# Side-chain changes in a minibinder for a Planctomycetia HEAT repeat protein

The site on this HEAT repeat domain-containing protein from Planctomycetia posed a problem of mixed chemistry. Its largely helical surface placed aromatic rings among acidic and basic side chains, so a binder had to cover nonpolar patches while accommodating both charges.

Target sequence: MDAMDENSLAKWVKYLSRGKGYASASCDFAELIWSDAVTQQQQIELLKTADANVRRAVAWAVSDLSRDNDAMRYLVNECFNDSDAGVRRNVWFAIRDTQCLSYDQKQQLVEKLGEEQDKVVLKLVHDVSSARQL

Starting binder sequence: MSEEEREILRELFEKAYFIGEVVAFARETKPPDYEEIMREALEEIEKLLEEIEELSKKYPEIAKRLNKLNIYLRYIQEIIEEDMQ

In silico complex, binder last:
Amino acid sequence: MDAMDENSLAKWVKYLSRGKGYASASCDFAELIWSDAVTQQQQIELLKTADANVRRAVAWAVSDLSRDNDAMRYLVNECFNDSDAGVRRNVWFAIRDTQCLSYDQKQQLVEKLGEEQDKVVLKLVHDVSSARQL
Amino acid sequence: MSEEEREILRELFEKAYFIGEVVAFARETKPPDYEEIMREALEEIEKLLEEIEELSKKYPEIAKRLNKLNIYLRYIQEIIEEDMQ
């Protein structure tokens, strides 16, 4: 599968940014992420620079795939302070579910959490912090 | 993933995401019909949780992805129940 060209990606970014039809669009966009049509570098760039709707869509797809790759590592290490609660929720879903981080590594991420107001994030963090070491 | 499984995930994701947005907006704005909105959300969440449980048994290939929606919906349910105490 060839990587998506920059013009096609820009059209998807514009469409996701509008928010209209967002849930359906984000599911379709996730398929492009899961198939590597949107490359790892493109995923990271979007997480750095795109608006909240786009960042949330990327975060969801990366979290759901839960594969040890550059985008997943960027998400869990760099996006837990994102201004968008939806992004932060997906960061903590990824931390919770990943097999690529040890118990101690997950606890270190819990210790890095600053002020958090989103109740879904707080419940996810609680589940990570309360997990038993196996 | 089959086309049928993809459509199931899309439909459930749309419904779960919509409920989450309705609940978050209502919690921020505290409208006069707040309690009715939350009771309706709880009814929809219960319906979706039952559908997810049934679908997880029928489609084991997507059960992990369905479980993510289950956890999300249960968190929303807990948040509503705590507010309504």

The 85-residue binder faced the target with helices 1 and 3. Each mutant altered the binder and was compared with the working design, the best one up to that point. All structures and outcomes were model predictions, untested by experiment.

## F13L/R65N

F13 in helix 1 lay against target A23, C27 and W60, while R65 in helix 3 touched target W34 and formed a salt bridge with D64. The mutant's predicted binding was judged about equivalent, and it was not kept. L13 still reached A23 and W60, and N65 hydrogen-bonded to D64, perhaps preserving enough of each interaction.

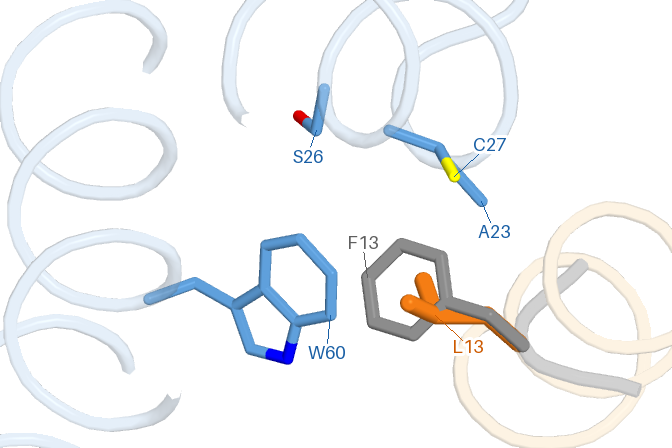
F13L beside target A23, C27 and W60, with the old side chain gray, the new one orange and target residues blue. Each close-up shows one of several predicted models, with close polar atoms joined by dashes; only those that persist from model to model count as bonds in the text.

## K68H/Y72M

In helix 3, K68 hydrogen-bonded to target S63 and N90 and rested on F93; Y72 only grazed target R89, F93 and V120. With these changes, the target was expected to be held far more weakly. No reliable arrangement emerged, possibly because histidine lacked lysine's reach.

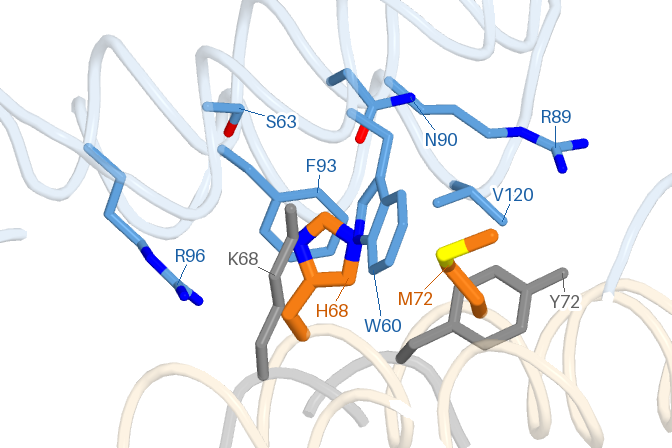
K68H/Y72M near target S63, N90, F93 and V120.

## E14Q/Y17H/K68E

Alongside K68, this mutant replaced two helix 1 residues: E14, which touched target A23 and hydrogen-bonded to the S24 backbone, and Y17, which met target Y22. It likely ranked far below the working design. Its placement was uncertain, though glutamate could not have donated K68's hydrogen bonds.

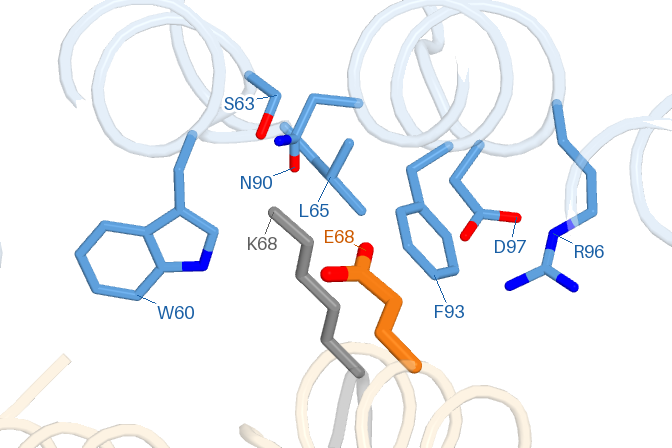
K68E near target S63, N90 and F93.

## R65E/E82Q

R65 paired with target D64, and E82 in helix 3 with target K123. Predicted binding was judged far worse. The complex was poorly defined, plausibly because both salt bridges had been removed.

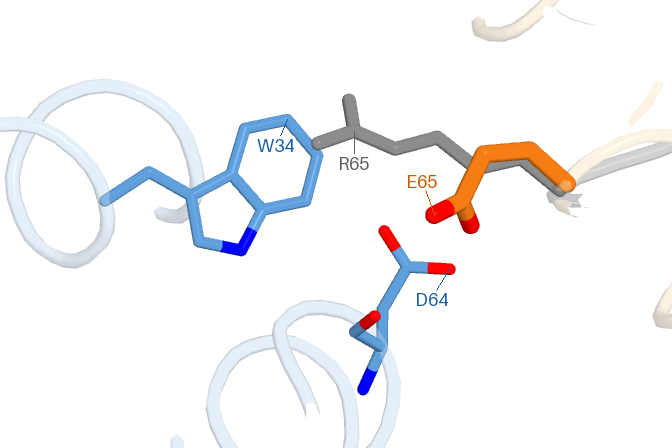
R65E, overlaid on the earlier pose, beside target W34 and D64.

## R27L/Y75N

R27 in helix 1 touched the like-charged target K119. Y75 in helix 3 covered target K123, L124 and D127, hydrogen-bonding to the last. The mutant was expected to grip far more weakly and had no dependable pose. Lost nonpolar coverage at 75 may have outweighed any relief from repulsion.

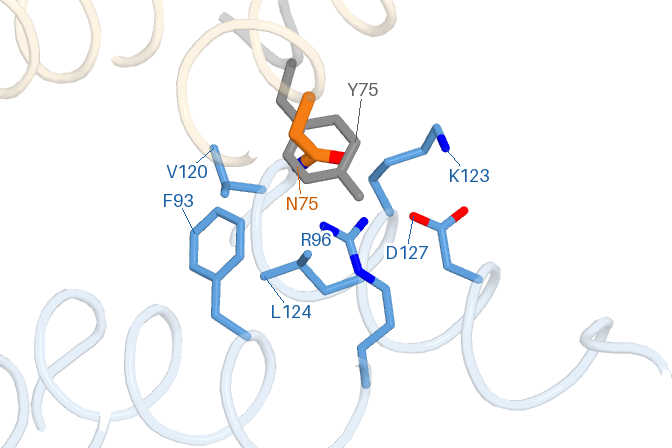
Y75N near target K123, L124 and D127.

## K68R/E82V

These changes replaced the partners of target S63 and N90 (K68) and of target K123 (E82). The mutant likely ranked far lower as a binder. Without a trustworthy pose, arginine's bulk could not be separated from the lost salt bridge as a cause.

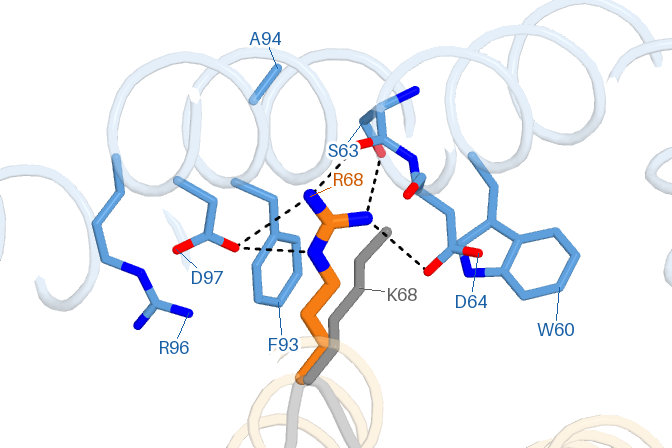
K68R near target W60, S63 and F93.

## R10N/I71L/Y75D

R10 in helix 1 paired with target D28, I71 in helix 3 leaned on target F93 and R96, and Y75 hydrogen-bonded to target D127. Computed binding was far worse, and the binder's position was unresolved. Aspartate beside D127 and the missing D28 pairing were both plausible liabilities.

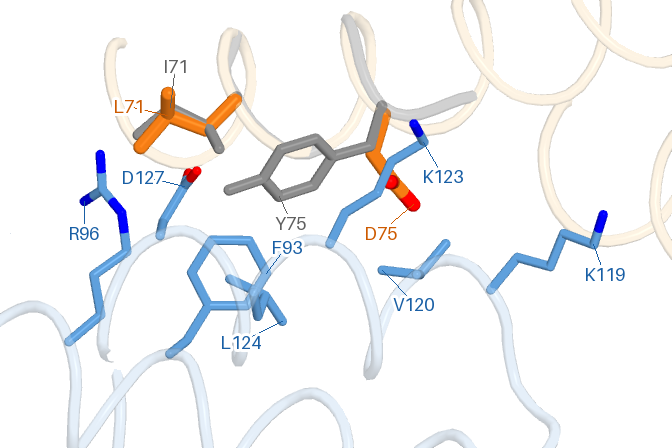
Y75D/I71L, overlaid on the earlier pose, near target F93, R96, L124 and D127.

## A24E/I71T

A24 in helix 1 made no consistent target contact, whereas I71 lay against target F93 and R96. The target was expected to be held far more tightly, and this mutant became the working design. E24 formed a salt bridge with target R89, despite nearby acidic D118. T71 retained isoleucine's contacts and added a hydrogen bond to R96. Either new partner for a target arginine could have explained the gain.

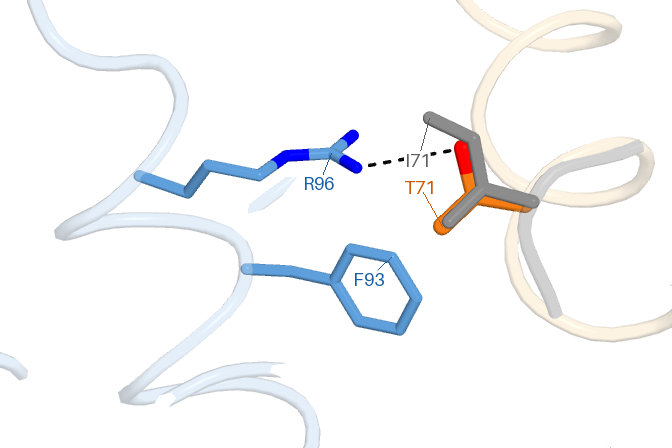
I71T beside target F93 and R96.

## R65K/E78R

R65 met target W34 and D64, and E78 in helix 3 formed a salt bridge with target K123. The mutant likely ranked below the working design. The binder docked differently, with K65 making no lasting contact and R78 reaching target W60, F93, S63 and N90. Reversing the charge opposite K123 may have prompted the move.

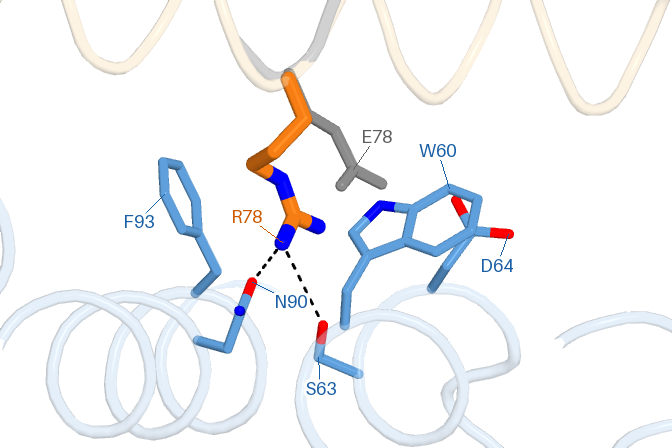
E78R near target W60, S63, N90 and F93, with the old binder overlaid on the new pose.

## F13A/Y75F/I79E

F13 touched target A23, C27 and W60; Y75 hydrogen-bonded to target D127; I79 in helix 3 lay along target K119 and K123. Predicted binding was judged far worse. No credible pose was found, perhaps reflecting reduced nonpolar contact at both ends of the interface.

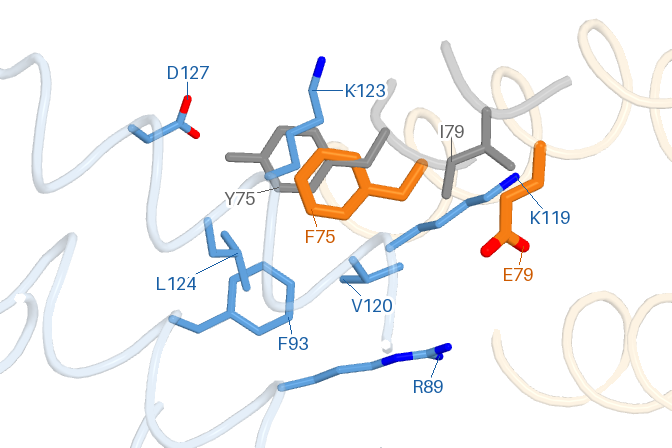
Y75F/I79E near target K119, K123, L124 and D127.

## F13Y/Y75R

F13 occupied the target patch around W60, and Y75 the one around K123 and L124. The changes were expected to loosen the hold greatly. In a different pose, Y13 hydrogen-bonded to target E31 and R75 paired with target D97. These contacts apparently did not compensate for leaving the original arrangement.

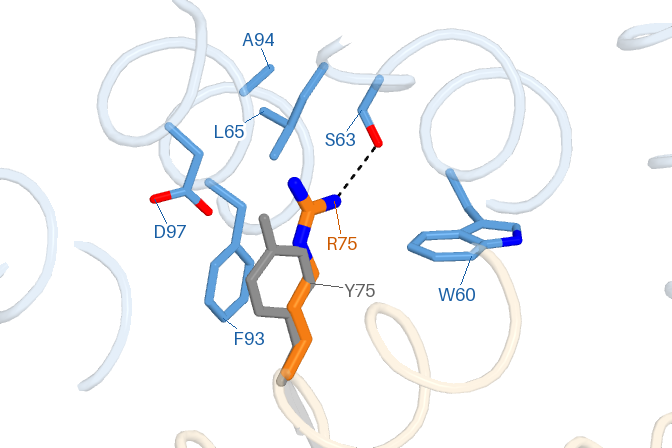
Y75R near target S63, F93 and D97, with the old binder overlaid on the new pose.

## R6E/Y72H

In the working design, R6 in helix 1 formed a salt bridge with target E31, and Y72 rested on target V120. The mutant likely ranked far lower. Its docking was uncertain, but repulsion between E6 and E31 was a reasonable suspect.

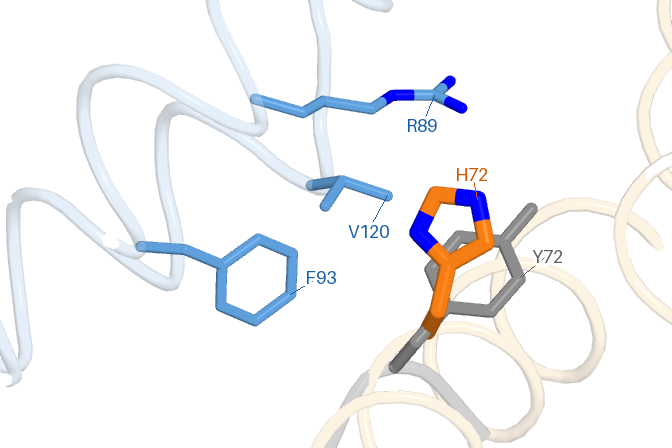
Y72H near target R89, F93 and V120.

## F13I/K68Y

F13 lay on target C27 and W60, while K68 hydrogen-bonded to target S63 and touched F93. Computed binding was far worse, with no settled pose. A rigid ring may have fitted poorly where the flexible lysine had been.

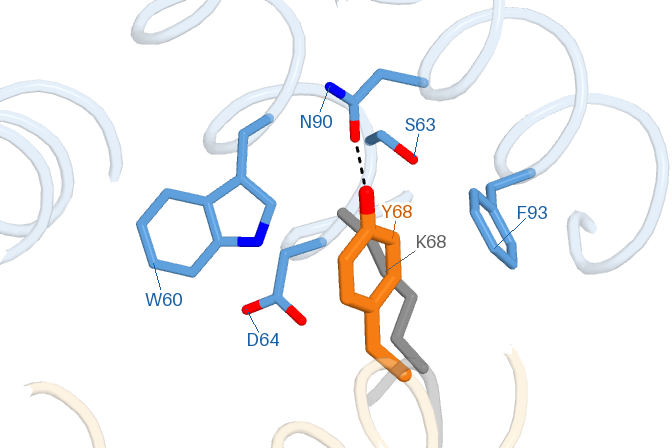
K68Y near target S63, N90 and F93.

## F13K/N70Y

F13 contacted target A23, C27 and W60, whereas N70 in helix 3 had no regular target partner. The target was expected to be held more tightly, and both changes were carried forward. K13 still touched C27 and W60 and added a hydrogen bond to target S26, while Y70 remained unengaged. Lysine's hydrocarbon stem and polar tip may have suited this mixed patch, although its effect was not isolated.

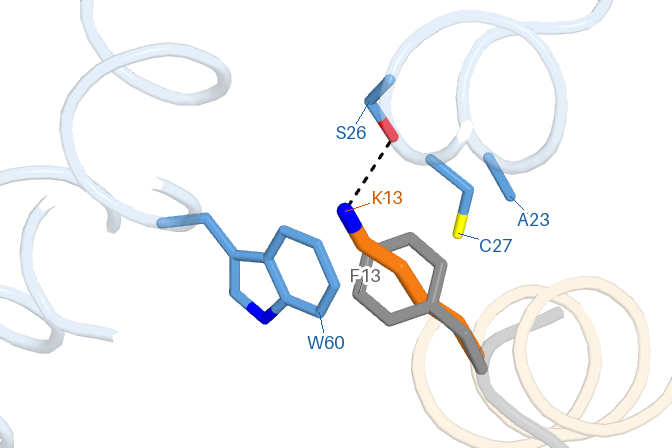
F13K beside target S26, C27 and W60.

## R6S/R65A/Y75V

R6 and R65 paired with target E31 and D64, respectively, and Y75 spanned target K123, L124 and D127. The mutant likely ranked far below the working design. S6 hydrogen-bonded to E31, A65 scarcely reached D64, and V75 touched target V120 and K123. Binder E24 and E82 also lost their salt bridges, suggesting that the shorter side chains loosened the wider interface.

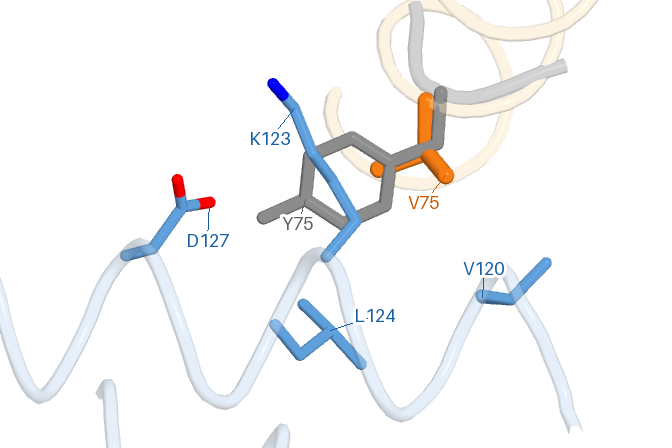
Y75V near target V120, K123, L124 and D127.

## I8V/L49R/Y75I

I8 in helix 1 and L49 in helix 2 had no persistent target contacts; Y75 covered target K123 and L124 and hydrogen-bonded to D127. Predicted binding was judged better, and all three changes were kept. V8 and R49 stayed clear of the target. I75 gave up the hydrogen bond but fitted against target V120, K123 and L124. Elsewhere, binder T71 gained packing against target R96, while N67 lost a hydrogen bond to it. Isoleucine may have filled the nonpolar patch better than tyrosine or valine, but the other changes could have contributed.

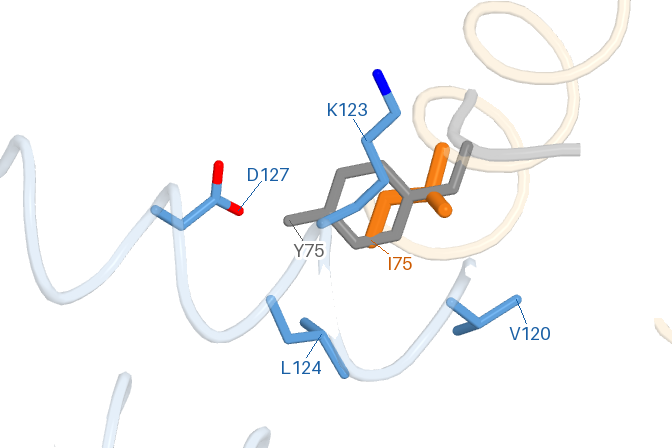
Y75I near target V120, K123, L124 and D127.

## R65E/R74Y

R65 touched target W34 and paired with D64. R74 in helix 3 paired with target D127, though close to the like-charged R96. The target was expected to be held far more weakly. E65 sat near acidic D64 and Y74 made no sustained contact, so repulsion and two lost salt bridges probably contributed.

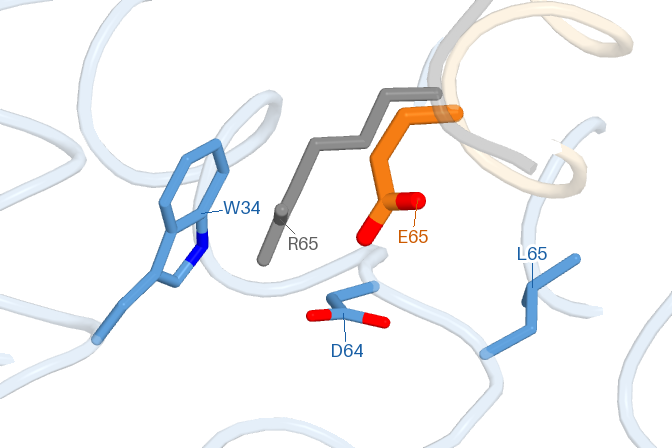
R65E beside target W34 and D64.

## The final design and what the predictions favored

The best design carried I8V/F13K/A24E/L49R/N70Y/I71T/Y75I. It was predicted to bind far better than the start, with a confidently modelled interface.

Final binder sequence: MSEEEREVLRELKEKAYFIGEVVEFARETKPPDYEEIMREALEEIEKLREEIEELSKKYPEIAKRLNKLYTYLRIIQEIIEEDMQ

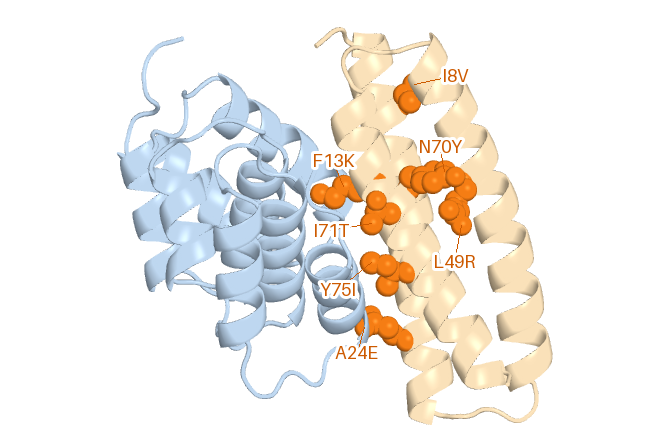
The final complex, with the target pale blue, the binder pale orange and side chains differing from the start as orange spheres.

The predictions favored charges matched to the target: basic binder residues at 6, 10, 65 and 74 opposite target E31, D28, D64 and D127, and acidic ones at 24 opposite target R89 and at 78 and 82 opposite target K123. Asparagine at 65 was tolerated in one mutant.

Around the target's nonpolar patches, they favored side chains combining packing with hydrogen bonding: binder K13 at target W60 and S26, K68 at target F93 and S63, and T71 at target F93 and R96. Position 75 was best served by isoleucine against target V120 and L124.

The predictions argued against replacing binder K68, reversing charges at 6, 65 or 78, and placing small or charged residues at 75. Because every mutant combined changes, these preferences for individual positions remained inferences.